Designing an antibody Fv against a COQ10 START domain protein

How can an antibody grip a surface where acidic and basic side chains lie among small nonpolar and aromatic ones? Burying a charge costs it its water, so the binder must supply polar partners while still fitting closely. That is the problem posed by this site on the coenzyme Q-binding protein COQ10 START domain-containing protein from Actinokineospora.

The target sequence, possibly one domain of the protein, is: MCHYSHTATAAVPADEVFAYLADVRHLPEFFPRMVSAEPVGEQPSGNREVAIETDVDGERVAAKAWVLVDPETRSLRWGADGPNDYHGCLQVTDIGAGECSIEVSLHTARTDDPDVQSGIEMTVAQLTQAVAAA

The starting Fv is: VH: EVQLQESGAELMKPGASVKISCKATGYKFTNYFMEWIKQRPGHSLEWIGEIVPANGVAYYNEKVKGKVTFTADASSNTAYMQLSSLTSEDSAVYYCARKKIILDYWGQGTTLTVSS VL: DIELTQSPATLSVTPGDSVSLSCRASQSVVSYLHWYQQKSHESPRLLIKYAKTLASGIPSRFSGSGSGTDFTLSINSVETEDFGVYFCQQTLDTLLTFGGGTKLDIK

Nothing here was measured: all structures and outcomes come from computer prediction. Numbering runs sequentially along each chain. Binder residues are marked VH or VL, and unmarked residues belong to the target. Each round is compared with the current lead, initially the starting Fv.

1. Is the variant with VH Asn55→Arg, VH Ile101→Val and VL Lys49→Trp better, worse or tied? Far worse, by prediction. In the lead, VH Ile101 in CDR-H3 rests against Ala19 and Tyr20, while VH Asn55 in CDR-H2 grazes Glu38 and framework VL Lys49 grazes Glu16. The variant has no reliable placement on the target. Added bulk at the edges or a lost positive charge near Glu16 might be responsible, but the effects cannot be separated.

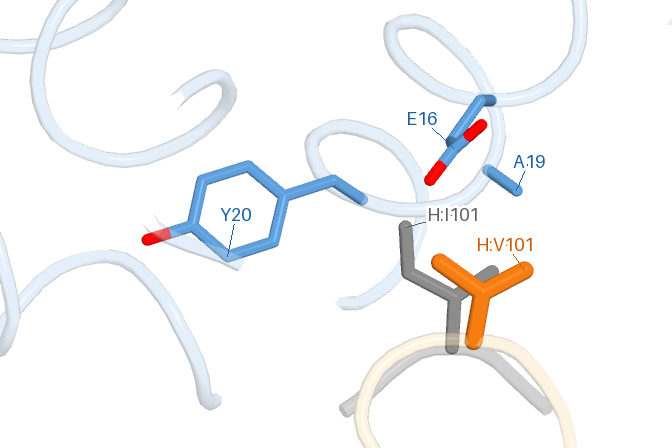
VH Ile101→Val, overlaid on the earlier design's pose near Glu16, Ala19 and Tyr20, with the old side chain gray, the new one orange and target residues blue. Here and below, any dashes link polar atoms that lie close in one sampled model; the discussion ignores those that don't recur across predictions.

2. Will VH Glu50→Asp with VH Val57→Lys bind the target worse? No, it is predicted to bind better. Both positions lie in CDR-H2. The shorter acid keeps the salt bridge to Arg25, and the lysine turns a nonpolar contact with Glu38 into a salt bridge while also touching Ser36. VH Val52 now meets Arg25 as VH Tyr59 withdraws, and VH Asn55 hydrogen-bonds to the Val35 backbone. Better charge matching is a plausible reason, and both replacements are carried forward.

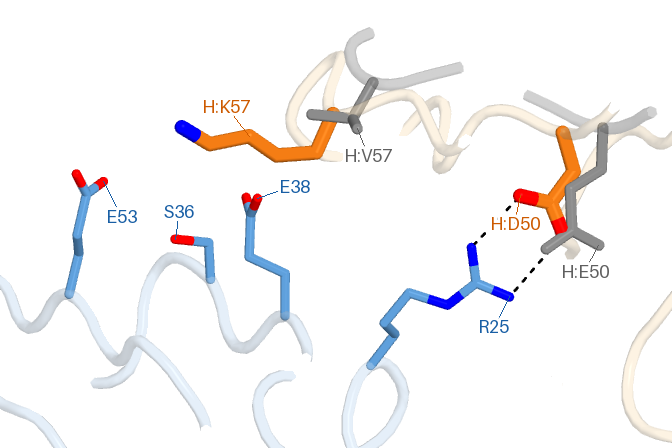
VH Val57→Lys and VH Glu50→Asp with Arg25, Ser36, Glu38 and Glu53.

3. Do VH Ala58→Gly and VH Leu103→Ile loosen the hold on the target? No, the modelled hold is about the same. Neither position, in CDR-H2 and CDR-H3 respectively, touches the target consistently before or after. VH Lys100 loses contact with Tyr20, and VH Ile101 with Glu16, at no evident cost. The lead is unchanged.

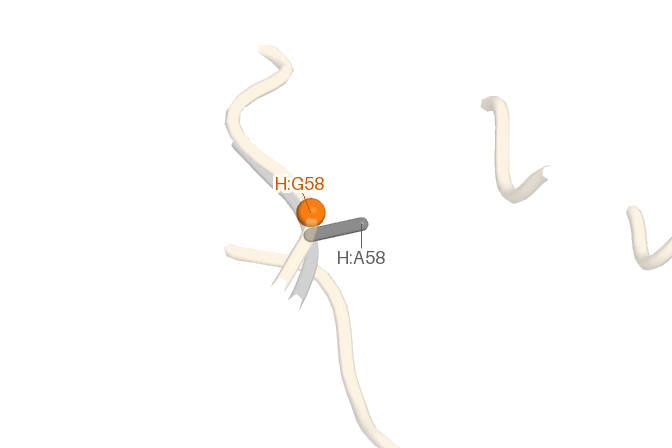
VH Ala58→Gly, with no target residue near enough to draw.

4. What do VH Asp50→His, VL Tyr32→Phe and VL Tyr50→Ile do to complex formation? It is predicted to be strongly disfavoured. Histidine removes the acid paired with Arg25. VL Tyr32 in CDR-L1, which covers Asp15 and Ala19, loses its hydroxyl, and VL Tyr50 in CDR-L2, against Asp15 and Glu16, loses its ring. No dependable complex emerges, and any of these losses could contribute.

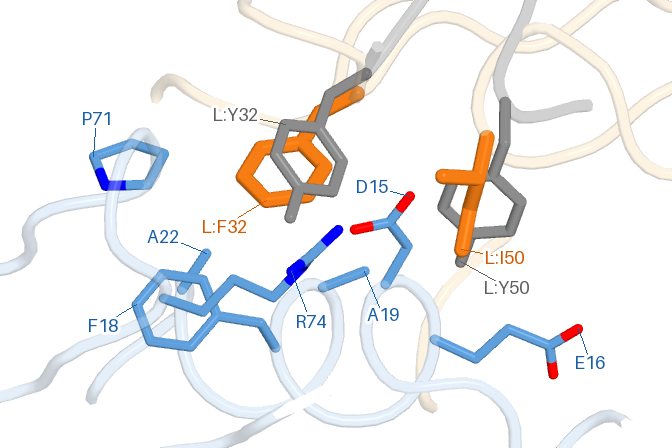
VL Tyr32→Phe and VL Tyr50→Ile near Asp15, Glu16, Phe18, Ala19 and Pro71.

5. How would you class VL Ser28→Ile with VL Tyr32→Lys: better, worse or a tie? The prediction is much worse. Both lie in CDR-L1. Isoleucine cannot make the serine's hydrogen bond to Glu72, and lysine replaces the broad ring over Asp15 and Ala19 with a flexible chain. The Fv finds no convincing position, so a positive charge near Asp15 apparently does not compensate.

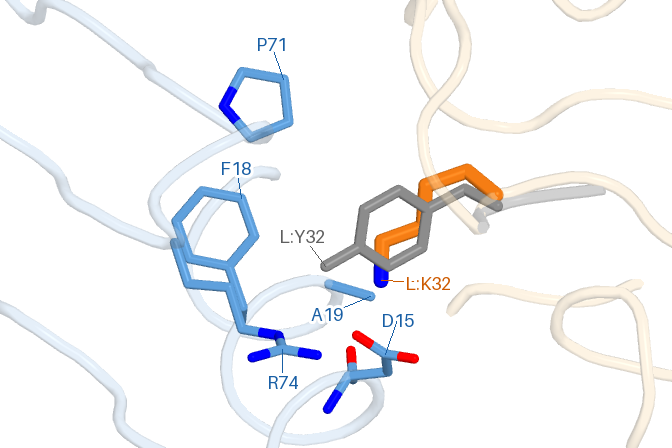
VL Tyr32→Lys, overlaid on the earlier design's pose near Asp15, Phe18, Ala19 and Pro71.

6. Is the variant with VH Lys28→Thr, VH Pro53→Thr and VH Tyr59→Ala going to bind worse? No, better binding is expected. VH positions 28 in CDR-H1 and 53 in CDR-H2 have no persistent target contact either way, and VH position 59 only brushes Arg25, as tyrosine or alanine. VH Lys57 gains close contact with Glu38, but the contacts do little to explain the improvement. All three replacements enter the lead.

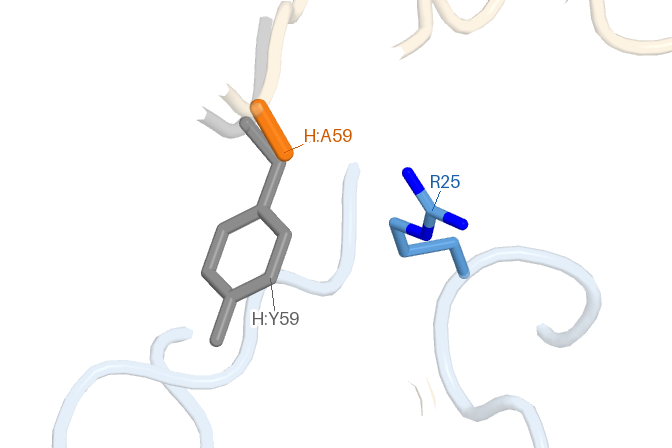
VH Tyr59→Ala beside Arg25.

7. Might VH Asp50→Glu, VH Lys100→Leu and VL Leu92→Tyr reduce the binder's grip? Yes, the predicted grip is greatly reduced. VH Lys100 in CDR-H3 lies against Tyr20 and Ala134, pairs with Glu29 and makes a backbone hydrogen bond with His26. Leucine offers neither its reach nor its charge. The other replacements lengthen the partner of Arg25 and enlarge the CDR-L3 residue against Pro71. Without a trustworthy complex, the cause stays open.

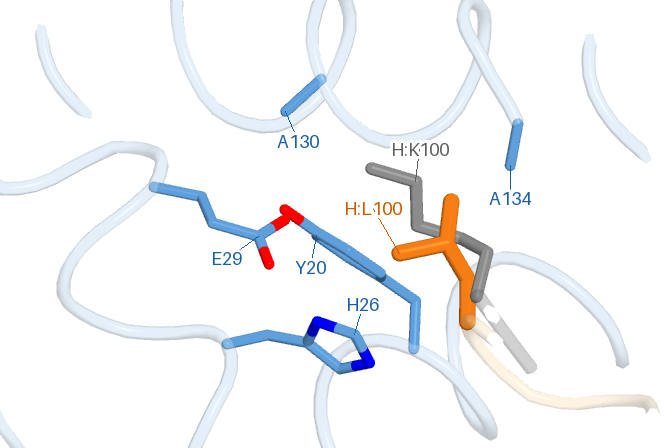
VH Lys100→Leu, overlaid on the earlier design's pose near Tyr20, His26, Glu29 and Ala134.

8. Can you predict how VH Asn55→Leu with VH Lys100→Gln affects complex formation? It is computed to be heavily disfavoured, with no settled binding arrangement. Leucine lacks the amide that bonds to the Val35 backbone. Glutamine is polar, but shorter than lysine and unable to form a salt bridge with Glu29. Either loss could matter.

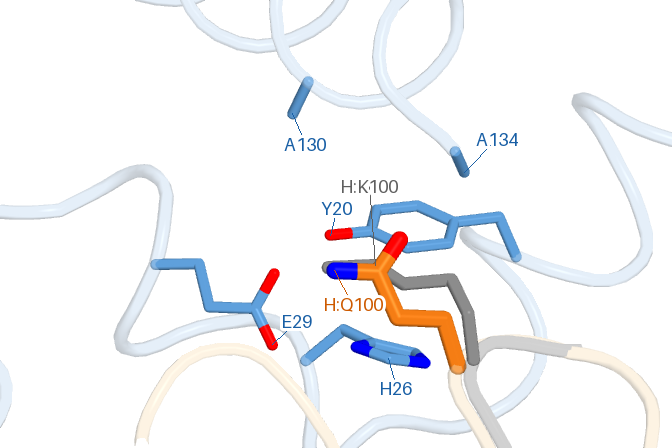
VH Lys100→Gln near Tyr20, His26, Glu29 and Ala134.

9. Better, worse or tie for VH Ala59→Pro with VH Lys100→Gly? Far worse in the model, which cannot place the Fv with confidence. Glycine removes the side chain that spans Tyr20, Glu29 and Ala134, while proline, at the fringe of Arg25, may distort the CDR-H2 backbone. Three different substitutes for VH Lys100 have now accompanied large setbacks, which suggests that it matters, although it is never changed alone.

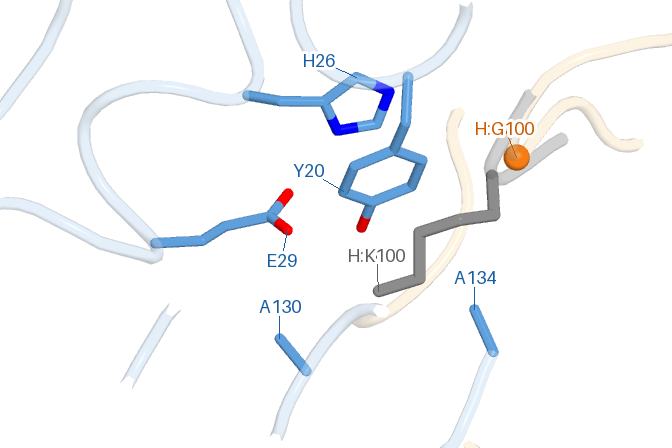
VH Lys100→Gly near Tyr20, His26, Glu29 and Ala134.

10. Does the variant with VH Phe33→Leu and VH Val52→Tyr bind worse? Yes, much worse, as predicted by the model. The CDR-H1 phenylalanine lies against Arg25 and His26, whereas leucine only skims them and Asp23. The CDR-H2 tyrosine hydrogen-bonds to Glu29 but gives up valine's contact with Arg25. VH Asn55 loses its bond to Val35, and a potentially repulsive approach of VH Lys99 to Arg25 also disappears. The polar gains seem not to repay the poorer fit around Arg25.

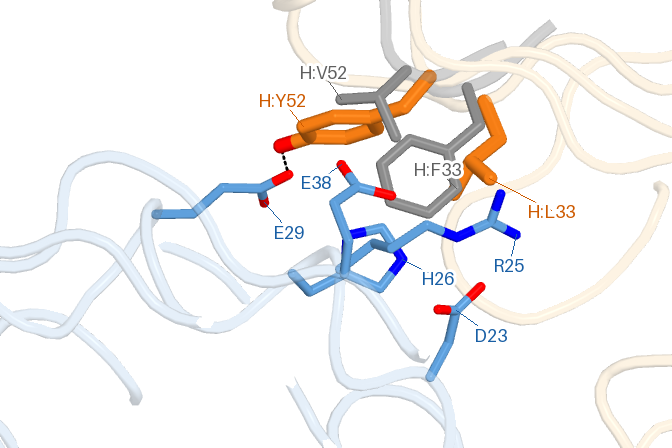
VH Phe33→Leu and VH Val52→Tyr with Asp23, Arg25, His26, Glu29 and Glu38.

11. Would VL Ser31→Thr and VL Tyr32→Arg weaken the hold? Yes, the predicted hold is weaker. Threonine preserves the CDR-L1 hydrogen bond to Asp15. Arginine, however, keeps only Ala19 from the tyrosine's contacts with Asp15, Phe18 and Ala19, and forms no salt bridge. VL Tyr50 gains contact with Ala19, but as in round 5, a ring appears to suit this spot better than a cation.

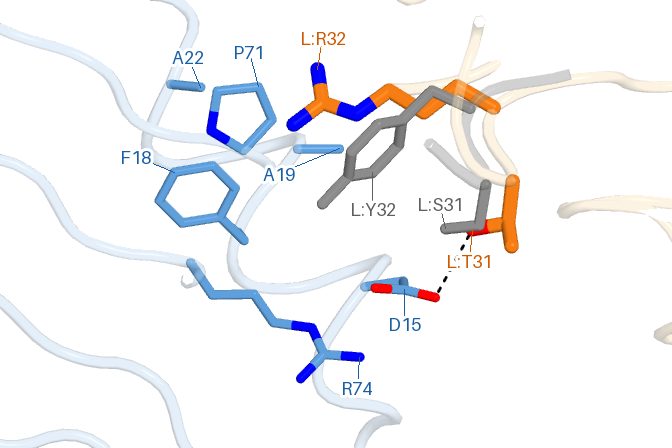
VL Tyr32→Arg and VL Ser31→Thr near Asp15, Phe18, Ala19 and Pro71.

12. What is the effect of VH Asp50→Glu with VH Ala59→Gln on complex formation? It is predicted to be sharply disfavoured. Glutamate still pairs with Arg25, and glutamine adds a hydrogen bond to it. Yet the longer acid also comes close to Asp23, and repulsion between them may be part of the cost.

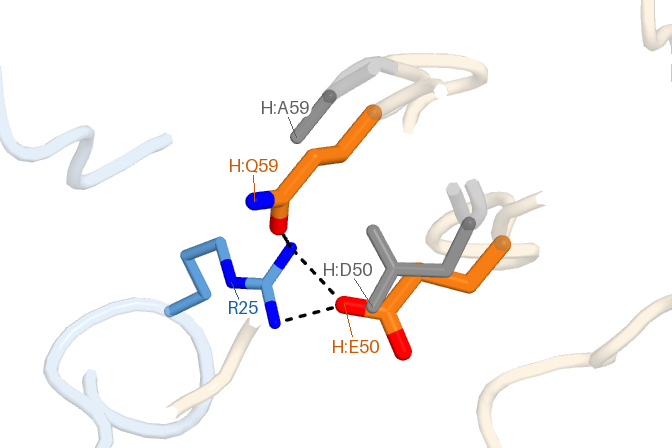
VH Asp50→Glu and VH Ala59→Gln beside Arg25.

13. Which describes VH Ile101→Gly with VL Leu92→Met: better, worse or tie? A predicted tie. Methionine keeps the contact with Pro71, while glycine only grazes Ala19 and Tyr20 and no longer reaches Glu16. VH Lys100 loses its links to His26, Glu29 and Ala134. In exchange, VH Thr28 and VH Asn31 hydrogen-bond to the Ala134 backbone, and VH Lys99 pairs with Asp23. Gains and losses seem to balance, and the lead stays.

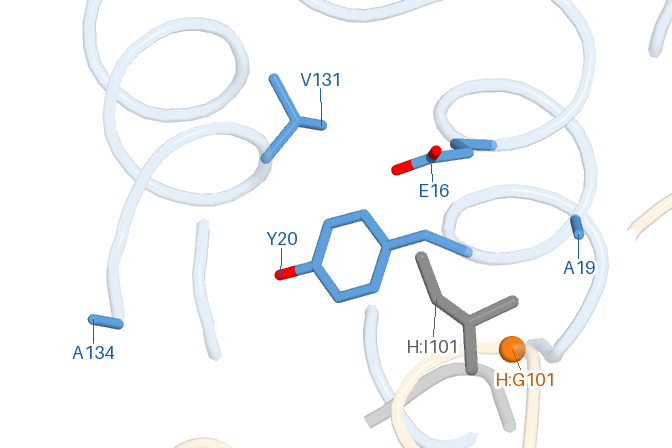
VH Ile101→Gly near Glu16, Ala19, Tyr20, Val131 and Ala134.

14. Is VH Phe33→Leu with VH Ile101→Leu going to bind worse? Yes, far worse binding is predicted, with no credible docking. The ring against Arg25 and His26 is gone, and the side chain against Glu16, Ala19 and Tyr20 branches differently. Because round 10 shares the first replacement, suspicion falls on the missing ring, though neither round isolates it.

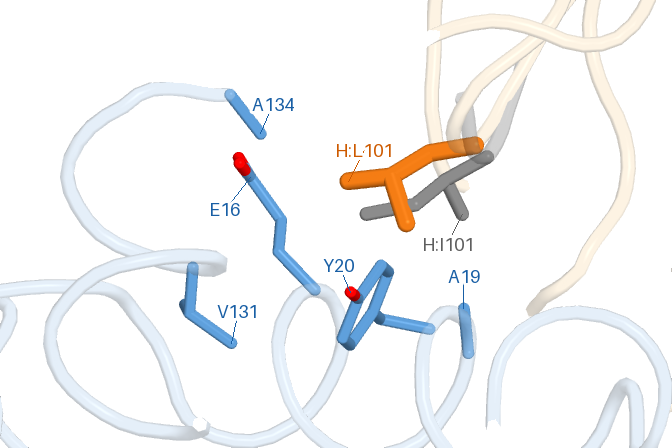
VH Ile101→Leu near Glu16, Ala19, Tyr20, Val131 and Ala134.

15. Do VH Ile101→Thr and VL Tyr50→Phe lessen the hold on the target? No, the hold is predicted to become firmer. Threonine stays against Ala19 and Tyr20 but leaves Glu16. Phenylalanine keeps Asp15 and Glu16 and gains Ala19, which VL Tyr32 relinquishes. VH Lys100 loses Glu29 and Ala134 but hydrogen-bonds to the Ala130 backbone, while VH Thr28 and VH Asn31 bond to the Ala134 backbone. The trimmed side chains may let the Fv settle against the target's C-terminal end. Both are carried forward.

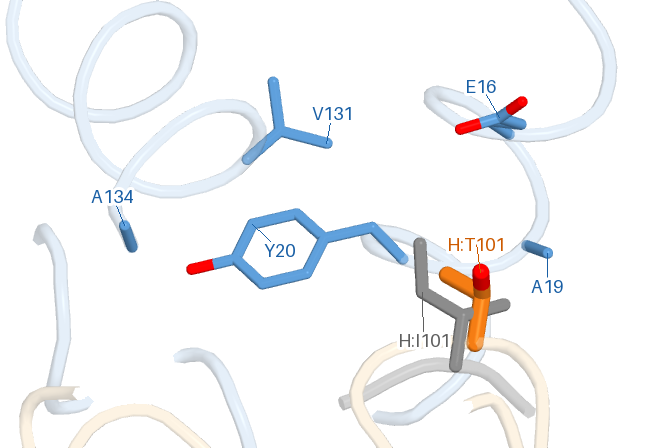
VH Ile101→Thr near Glu16, Ala19, Tyr20, Val131 and Ala134.

16. What do you expect of VH Tyr32→Lys with VH Asp50→Glu for complex formation? It is predicted to be disfavoured. The CDR-H1 lysine trades the ring's contact with Ala134 for a backbone hydrogen bond, and glutamate retains Arg25. VH Lys100 gains a bond to the Val131 backbone and VL Tyr32 regains Ala19. However, VH Thr28 and VH Asn31 release Ala134, and VH Asn55 releases Val35, losses that may outweigh the gains.

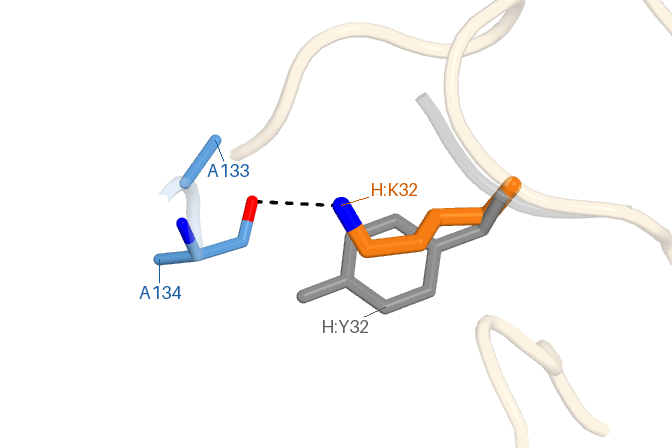
VH Tyr32→Lys beside Ala133 and Ala134.

The best design is the lead from round 15, which combines the replacements of rounds 2, 6 and 15. It is predicted to bind far better than the starting Fv, with a confidently modelled interface.

Its sequence is: VH: EVQLQESGAELMKPGASVKISCKATGYTFTNYFMEWIKQRPGHSLEWIGDIVTANGKAAYNEKVKGKVTFTADASSNTAYMQLSSLTSEDSAVYYCARKKTILDYWGQGTTLTVSS VL: DIELTQSPATLSVTPGDSVSLSCRASQSVVSYLHWYQQKSHESPRLLIKFAKTLASGIPSRFSGSGSGTDFTLSINSVETEDFGVYFCQQTLDTLLTFGGGTKLDIK

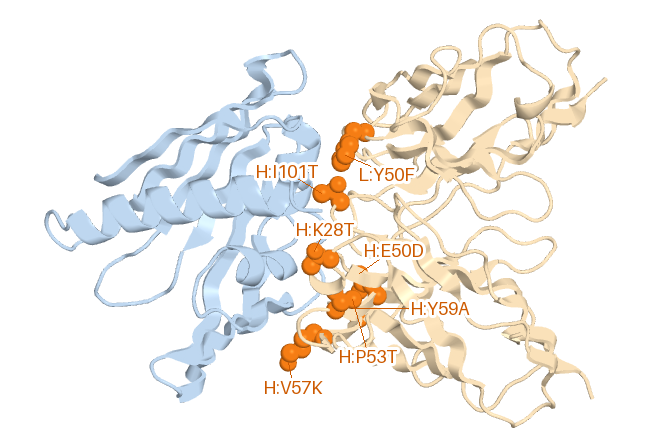
The final complex, with the target pale blue, the binder pale orange and side chains that differ from the start as orange spheres.

What does this target want from a binder? Since replacements always come in groups, each preference is an inference. Around Arg25 and His26, the predictions favour an aromatic ring at VH 33, a compact valine at VH 52 and a short acid at VH 50. Along the neighbouring strand, they favour VH Asn55 for the Val35 backbone and VH Lys57 beside Ser36 and Glu38.

At the C-terminal end, they favour VH Lys100, which lies against Tyr20 and Val131 and bonds to the Ala130 and Ala133 backbones, though its salt bridge to Glu29 appears dispensable. Polar VH Thr28 and VH Asn31 and aromatic VH Tyr32 hold Ala134. Over Asp15 to Tyr20, the preference is for a modest side chain such as threonine at VH 101, phenylalanine at VL 50, a hydroxyl at VL 31 and lysine at VL 49. VL Val30, VL Tyr32 and VL Leu92 cover Pro71.

The predictions argue against replacing VH Lys100, lengthening VH Asp50, or trading interface rings for aliphatic or basic side chains. They also caution against accepting a new hydrogen bond at the expense of close fit or nearby like charges.